The target is a competence protein from Oceanobacillus, or possibly one domain of it: MENVYLVSQKTKAILLNDSNYYRSVVIEADSQLYLTHKAEDIINHSCIIYGATLEGRRGAVKKILKSMSKLPIAISSRNGIYMFPTASNKNKDCVWLAYHHIKDYFVHNEKTYVVFRDETGIYVNASISTIDSQMKRTSEVIVQLNRSILFGSGQTRWWYGKDMED

The starting design is an 81-residue minibinder: SEEAIAFIEMVLNILKALAILFSGPKYADKKAEALRLIGEMERFIEENPDDLEKLQDYFEEWRARFLEELGDALQEIVDSI

Predicted starting complex, target first:
């Protein structure tokens, strides 16, 4: 029985691969995994395991960002797993990047270089302004999906600093 | 409880996202201060992983400082999105 890769807190990136057999490459802290499933199928499978389909999550993000393309995805808000694409899903150079793994990004050798928190990095075929925009868009999604944690809907609101006793 | 540490870490991740939304020269000092304070809390967790009462007490005082220094700027960003 074939296992579909589950995106986790260790997943740094998912690259598209234009081969008939290996359709994606997952970058983790210690390894690269060549996988037979497409990147979006891996993401959708992971979304389902964490409680809702990729399509459902896109619906929420569309409303938050008022945008239709290159949508960041909250794969698991509880586990802090958010990923965003560097281009449209039809672009073979598209990379899905894990938001919380990104330490920095800058222009190097006239290309965009993304540095992960473990000090490794990859080049992506997207402008620095695209990566900057996607970081900010994903940040907005994170904040909006977690407003109740910041401002409280129940017993404790972090804004005024006590009542963590529950 | 380990749930308290998980909650603190979740708050820090949300605050990092808010800090990234500080953009341009107007918020540069606020962004830097937010990231510095987040780093302080992260170091305290790393240094005190087993003392939940100490972590909770420090978190409460840390949160008060964070809001005193950054609360208005953070609220501006939250209101803008």
């Amino acid at each position: 029985m074939e296992n579909v890769y589950l995106v986790s807190q260790k997943t740094k990136a998912i690259l598209l691969n234009d081969s008939n057999y290996y359709r994606s490459v997952v970058i983790e802290a210690d390894s690269q995994l060549y996988l037979t499933h497409k990147a979006e199928d891996i993401i959708n499978h992971s979304c389902i395991i964490y409680g809702a389909t990729l399509e459902g999550r896109r619906g929420a993000v569309k409303k938050i960002l008022k945008s239709m393309s290159k949508l960041p995805i909250a794969i698991s808000s509880r586990n802090g797993i958010y990923m965003f694409p560097t281009a449209s899903n039809k672009n073979k150079d598209c990379v899905w990047l894990a938001y919380h793994h990104i330490k920095d990004y800058f222009v190097h050798n006239e290309k965009t270089y993304v540095v992960f928190r473990d000090e490794t990095g990859i080049y992506v075929n997207a402008s620095i302004s695209t990566i900057d925009s996607q970081m900010k868009r994903t940040s907005e999604v994170i904040v909006q999906l977690n407003r109740s944690i910041l401002f409280g809907s129940g017993q404790t609101r972090w804004w005024y600093g006590k009542d963590m006793e529950d | 409880s380990e749930e308290a540490i998980a909650f603190i870490e979740m708050v820090l991740n949300i605050l990092k996202a808010l800090a990234i939304l500080f953009s341009g020269p107007k918020y540069a000092d606020k962004k830097a201060e937010a990231l510095r304070l987040i780093g302080e809390m992260e170091r305290f967790i790393e240094e005190n992983p087993d003392d939940l009462e100490k972590l909770q007490d420090y978190f409460e005082e840390w949160r008060a400082r964070f809001l005193e220094e950054l609360g208005d700027a953070l609220q501006e960003i939250v209101d803008s999105i």

The site is largely helical. Helix 1 of the binder lies against target Tyr99 and His100 and a stretch from Lys136 to Leu150, while helix 3 reaches target Phe151, Trp158 and Trp159. All structures and binding effects described here are computed, and none has been measured. Each mutant is made from and compared with the reference, the best design up to that point, and substitutions are always in the binder.

Q: What does Phe7→Tyr + Phe59→Tyr do? Phe7, in helix 1, only grazes target Ile149, and Phe59, in helix 3, has no lasting contact with the target.

A: The mutant ranks about the same, so the starting design remains the reference. Tyr7 rests against target Trp158, while Tyr59 finds no partner. The added hydroxyls seem to be tolerated without contributing much.

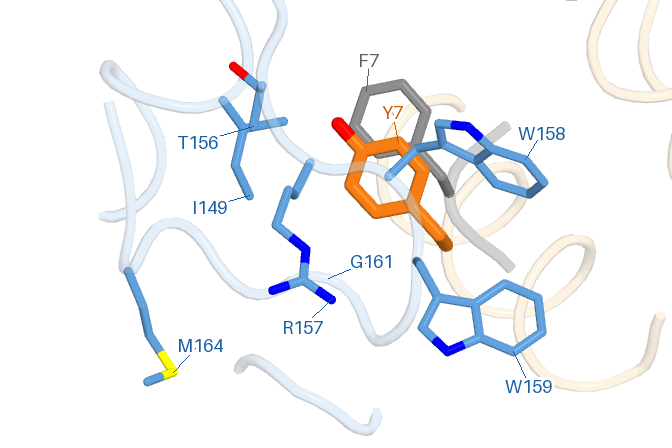
Phe7→Tyr near target Ile149 and Trp158, with the old side chain gray, the new one orange and target residues blue. Each close-up shows one of several predicted models, with close polar atoms joined by dashes; the text counts only contacts that most of the models share.

Q: How does Glu9→Tyr + Asn13→Ser fare? Both sit in helix 1, where Glu9 has no regular partner and Asn13 lies against target His100.

A: Predicted affinity is higher, and this mutant becomes the reference. The binder shifts, bringing Tyr9 against target Gln9 and Ser13 against target Tyr82. Binder Ala6 also meets target Asn79, and binder Lys16 hydrogen-bonds to the backbone of target Tyr99. A smaller residue at 13 may let the helix settle while the tyrosine extends its reach, though neither substitution is tested alone.

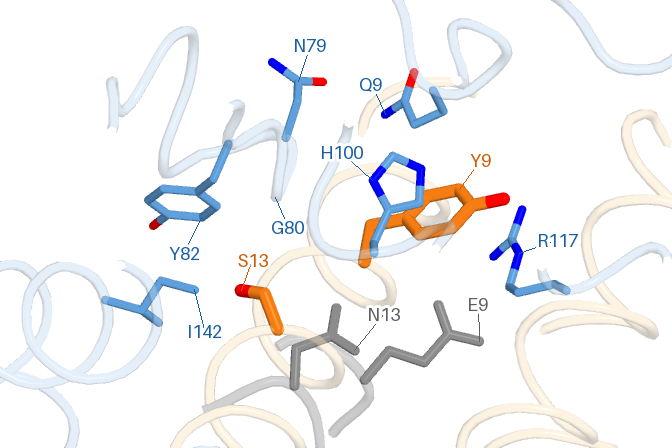
Asn13→Ser and Glu9→Tyr beside target Gln9, Asn79, Tyr82 and His100.

Q: What follows from Met10→Phe + Ile81→His? Met10, in helix 1, touches target Arg78 and Ile149, and the binder's last residue, Ile81, touches target Val143 and Phe151.

A: The modelled interface deteriorates sharply, and the mutant is dropped. Phe10 keeps only Ile149, and His81 trades its nonpolar partners for a hydrogen bond to target Glu140. The binder moves, and its Ala6, Tyr9 and Ser13 lose their new contacts. A rigid ring may fit poorly where flexible methionine lay, but His81 could share the blame.

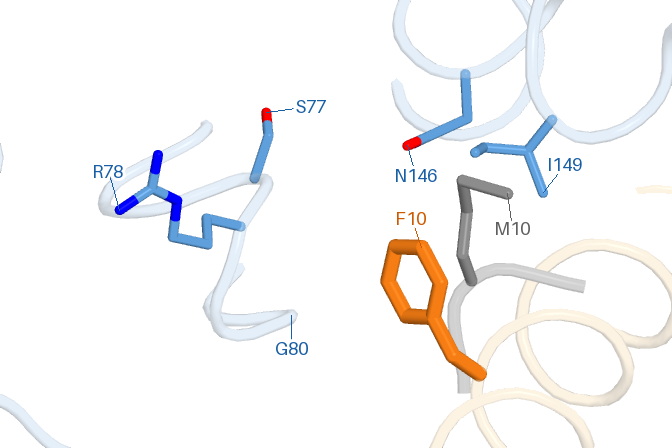
Met10→Phe among target Arg78, Asn146 and Ile149.

Q: What about Ser13→Gln + Ala17→Tyr? Ser13 touches target Tyr82. Ala17, a turn further along, sits against target Ser139 and Ile142, its backbone hydrogen-bonded to target Tyr99.

A: This mutant ranks far lower and docks differently. Gln13 hydrogen-bonds to target Arg117 and the Tyr99 backbone, and Tyr17 lies against target Lys136 and Ser139. Enlarging two small residues on the contact face probably keeps the helix from seating as before, and the new hydrogen bonds do not compensate.

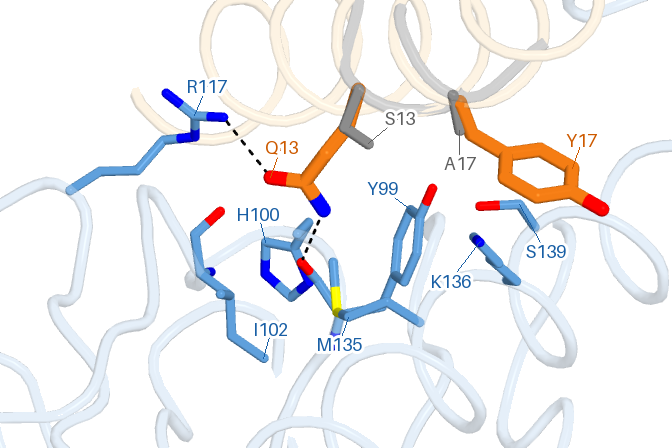
Ser13→Gln and Ala17→Tyr near target Tyr99, Arg117, Lys136 and Ser139, with the old binder overlaid on the new pose.

Q: What is the effect of Leu15→Glu + Leu74→Met? Leu15, in helix 1, touches target Trp158, while Leu74, in helix 3, has no persistent contact in this reference.

A: Predicted affinity is essentially unchanged, and the reference stays. Glu15 lies against target Trp159 instead, Met74 remains unengaged, and a salt bridge between binder Glu46 and target Arg117 disappears. Neither that bridge nor the leucine's contact appears essential.

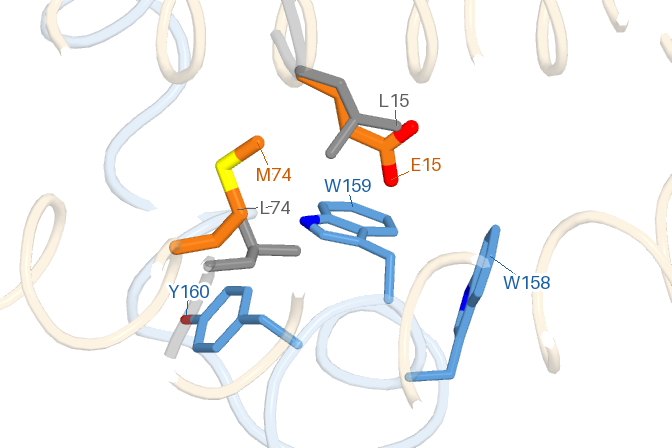
Leu15→Glu and Leu74→Met with target Trp158, Trp159 and Tyr160.

Q: How does Phe7→Trp + Ile81→Ser compare? Phe7 now touches target Gly161, and Ile81 lies against target Val143 and Phe151.

A: It ranks lower than the reference. Trp7 adds a contact with target Trp158, but Ser81 keeps only Phe151, and binder Ser13 leaves target Tyr82. The cost may come from reduced packing at the binder's end or from the bulkier ring disturbing helix 1.

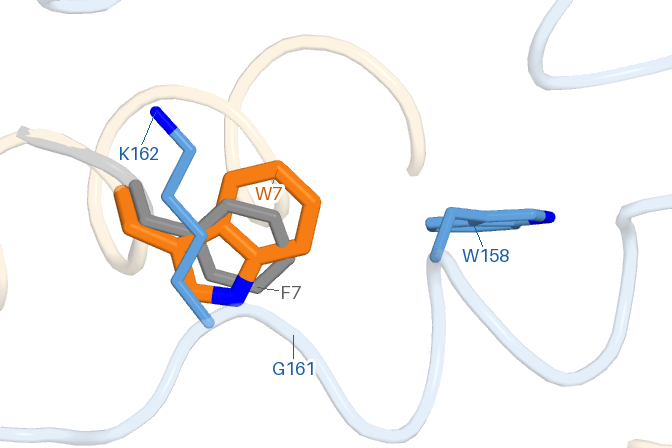
Phe7→Trp beside target Trp158, Gly161 and Lys162.

Q: What happens with Ile14→Thr + Lys16→Met, both in helix 1? Ile14 contacts target Asn146, Ile149 and Leu150. Lys16 lies along target Tyr99 and hydrogen-bonds to the target backbone there and at Ile102.

A: Predicted affinity is lower. Thr14 gains a hydrogen bond to Asn146 but loses Ile149, and Met16 only brushes target Tyr99 and Arg117. The binder shifts, losing contacts at its positions 6, 9 and 13. Either substitution could be responsible: threonine offers less nonpolar surface, and the methionine side chain cannot donate lysine's hydrogen bonds.

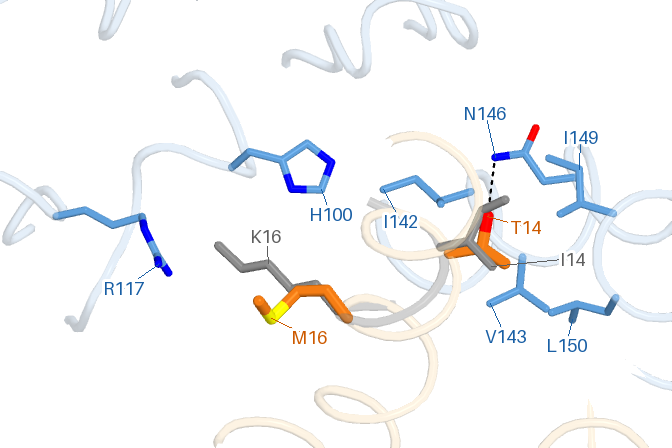
Ile14→Thr and Lys16→Met near target Arg117, Asn146, Ile149 and Leu150.

Q: Where does Tyr9→Leu + Ala17→Ser rank? Tyr9 touches target Gln9, and Ala17 is tucked against target Ser139 and Ile142, with its backbone bonded to target Tyr99.

A: It ranks lower. Ser17 keeps the same neighbours and hydrogen-bonds to Tyr99, but Leu9 has no stable contact. As the binder shifts, its Ala6, Met10 and Ser13 part from target Asn79, Arg78 and Tyr82, respectively. This suggests that tyrosine helps hold that end of the helix, although the extra hydroxyl at 17 may also matter.

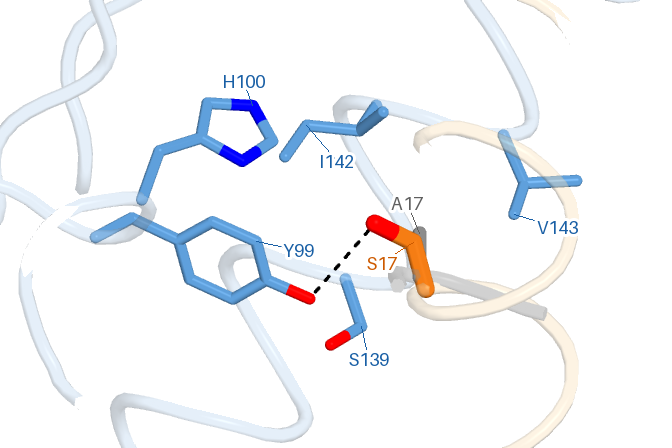
Ala17→Ser among target Tyr99, Ser139 and Ile142.

Q: What does Met10→Phe + Val78→Glu do? Met10 contacts target Arg78 and Ile149, and Val78, in helix 3, touches target Phe151.

A: The modelled interface deteriorates, even though Glu78 keeps Phe151 and forms a salt bridge with target Arg147. Phe10 again loses Arg78, and the binder again shifts and sheds the contacts of its Ala6, Tyr9 and Ser13. Seeing the same pattern with a different accompanying substitution points to phenylalanine as the likely cause, without isolating it.

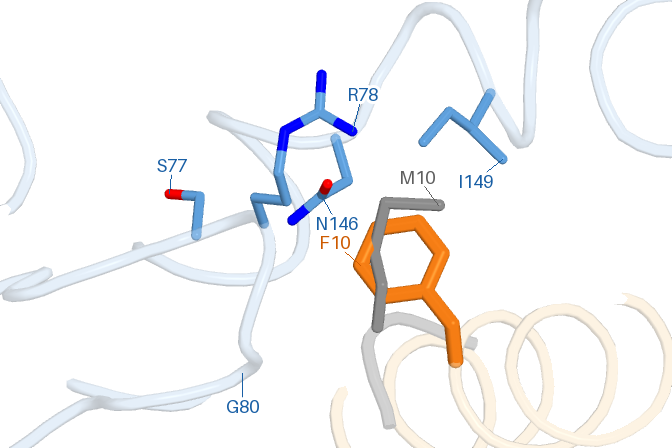
Met10→Phe with target Ser77, Arg78, Gly80 and Ile149.

Q: How does Ile5→Glu + Lys16→Gln fare? Ile5, early in helix 1, has no regular partner, while Lys16 hydrogen-bonds to the backbone of target Tyr99 and Ile102.

A: Predicted affinity is much higher, making this the new reference. Gln16 keeps the packing and hydrogen bond with Tyr99 and adds a hydrogen bond to target Arg117. In the adjusted pose, binder Tyr9 reaches target His100 and binder Ser13 bonds to the backbone of target Gly80, though binder Met10 lets go of target Arg78. Glutamine can both donate and accept hydrogen bonds, unlike lysine, and brings no positive charge near Arg117. That plausibly explains why it suits this spot when methionine apparently does not, but Glu5 may contribute too.

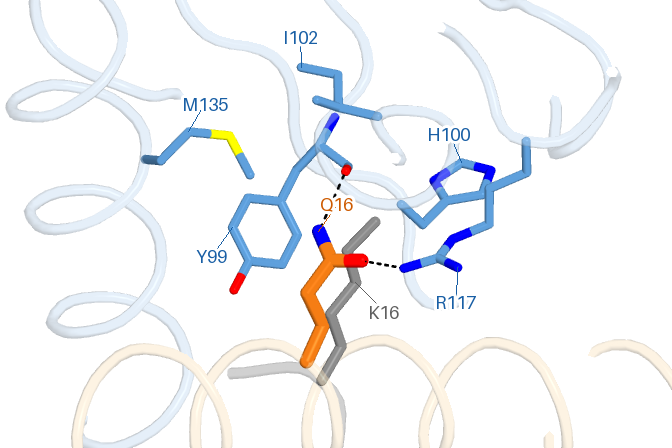
Lys16→Gln beside target Tyr99, Ile102 and Arg117.

Q: What comes of Leu52→Gln + Arg63→Met, both in helix 3? Leu52 makes no sustained contact. Arg63 hydrogen-bonds to the backbone of target Ile149 and touches target Leu150 and Gly152.

A: The ranking hardly moves, and the reference is retained. Gln52 remains without a partner, and Met63 keeps only Leu150, which binder Ile14 and Leu18 no longer touch. The arginine's hydrogen bond appears dispensable.

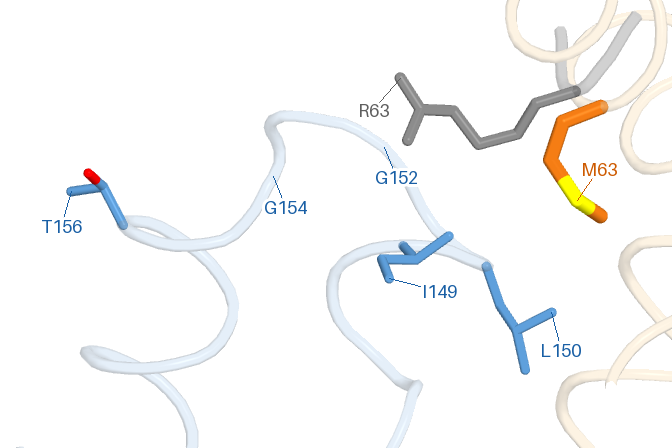
Arg63→Met near target Ile149, Leu150 and Gly152.

Q: And Arg63→Gln + Ile81→Thr? Arg63 has the contacts just described. Ile81 now lies against target Glu140 and Gln144, with its backbone hydrogen-bonded to target Lys66.

A: Predicted affinity stays about level, so neither substitution is kept. Gln63 bonds to the backbone of target Leu150, and Thr81 retains only Glu140. In this pose, at least, the binder's last residue does not seem to need a large nonpolar side chain.

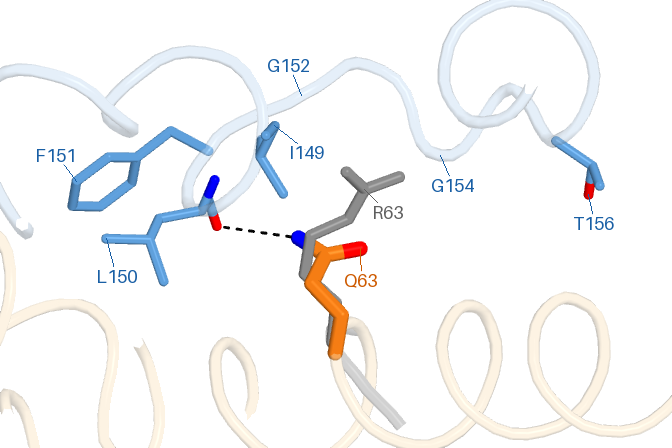
Arg63→Gln with target Ile149, Leu150, Phe151 and Gly152.

Q: What is the effect of Glu3→Tyr + Glu60→Asp? Glu3, in helix 1, has no lasting contact. Glu60, in helix 3, hydrogen-bonds to target Thr156 and forms a salt bridge with target Arg157.

A: The mutant ranks alongside the reference and does not replace it. Tyr3 meets target Met164. The shorter Asp60 loses the salt bridge but touches target Gln155 and bonds to both the side chain and backbone of Thr156. Gains and losses along this target loop may simply cancel.

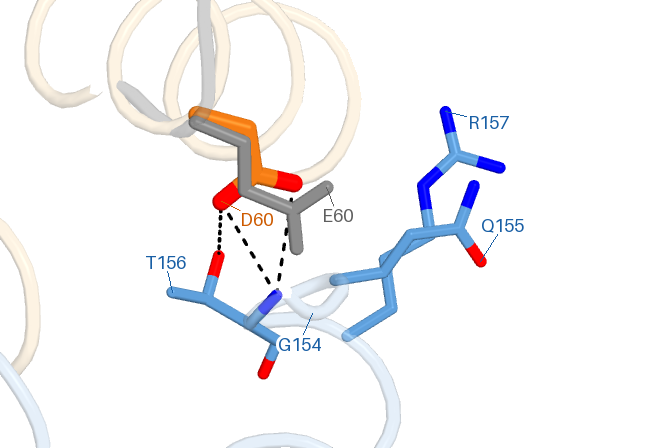
Glu60→Asp beside target Gln155, Thr156 and Arg157.

Q: How does Ile14→Phe + Ile20→Val compare? Ile14 touches target Asn146 and Leu150, and Ile20, late in helix 1, touches target Tyr99, Met135 and Ser139.

A: The modelled interface is about as good as before, and the reference stands. Phe14 adds target Ile142 and Ile149 to its neighbours, while Val20 exchanges Tyr99 for target Lys136. Binder Met10 loses Ile149 and binder Ser13 loses its bond to target Gly80, so the larger ring may merely redistribute the contacts.

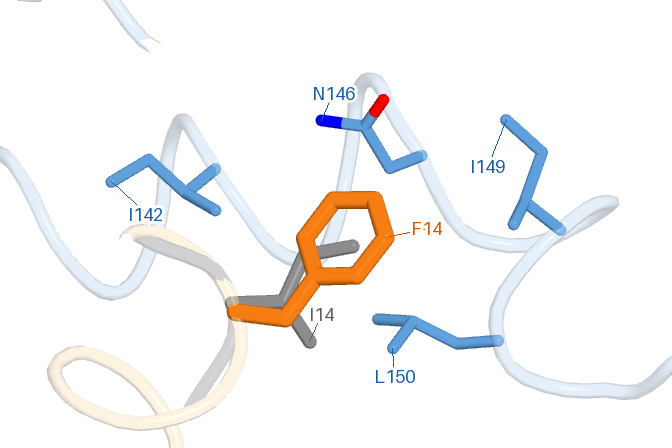
Ile14→Phe among target Ile142, Asn146, Ile149 and Leu150.

Q: What happens with Ile14→Leu + Ile20→Leu? These are the same isoleucines, one against target Asn146 and Leu150, the other against target Tyr99, Met135 and Ser139.

A: There is little change in predicted affinity, and the mutant is not adopted. Leu14 keeps the same partners, and Leu20 keeps Tyr99 and Met135. Both positions seem to accept nonpolar side chains of several shapes.

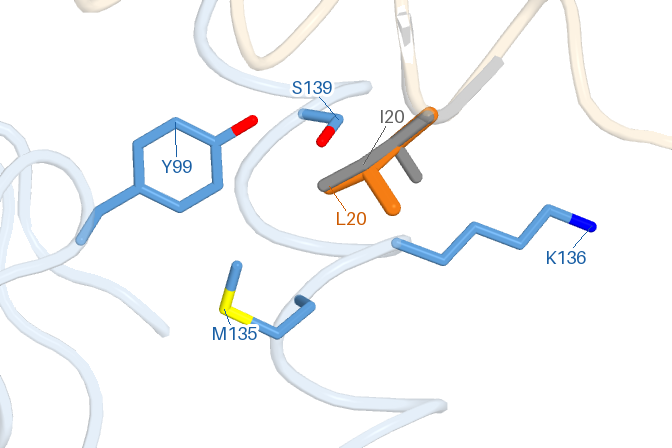
Ile20→Leu near target Tyr99, Met135, Lys136 and Ser139.

The best design overall carries Ile5→Glu + Glu9→Tyr + Asn13→Ser + Lys16→Gln. It ranks far higher than the start, and its interface is predicted with confidence. Its sequence is: SEEAEAFIYMVLSILQALAILFSGPKYADKKAEALRLIGEMERFIEENPDDLEKLQDYFEEWRARFLEELGDALQEIVDSI

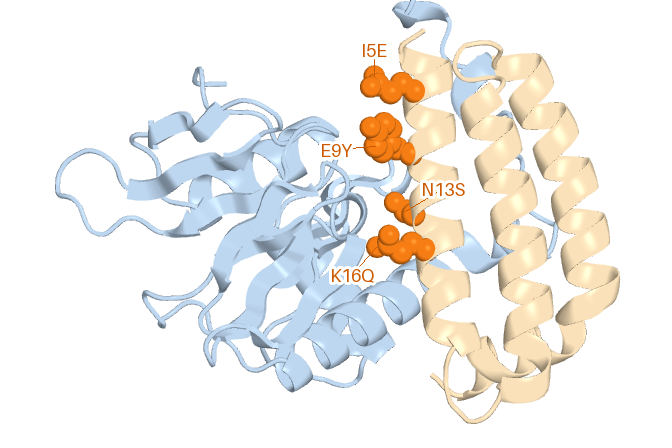
The final complex, with the target pale blue, the binder pale orange and side chains that differ from the start shown as orange spheres.

For this target, the predictions favor a closely seated helix 1, although paired substitutions make each preference an inference. They favor tyrosine at binder position 9, reaching target Gln9 and His100, and flexible methionine at 10, against target Ile149. Positions 13 and 17 do best small, with serine beside target Gly80 and Tyr82 and alanine against target Ser139 and Ile142. Position 16 suits a neutral amide that links the target's Tyr99 backbone and Arg117, while 14 and 20 take a range of nonpolar residues.

Helix 3 supports this face. In the final model, its Leu67, Leu74 and Val78 cover target Phe151, its Asp57 and Glu60 pair with target Arg157, and its Asp79 pairs with target Arg147. The substitutions tried at binder positions 60 and 63 make little difference.

The predictions argue against phenylalanine at binder position 10, bulk at 13 and 17, and a polar residue at 14 combined with a nonpolar one at 16. Every mutant that ranks lower loses the contact between binder position 13 and target Tyr82, often while gaining a hydrogen bond or salt bridge, so preserving the seating of helix 1 appears to matter more than adding an isolated polar contact.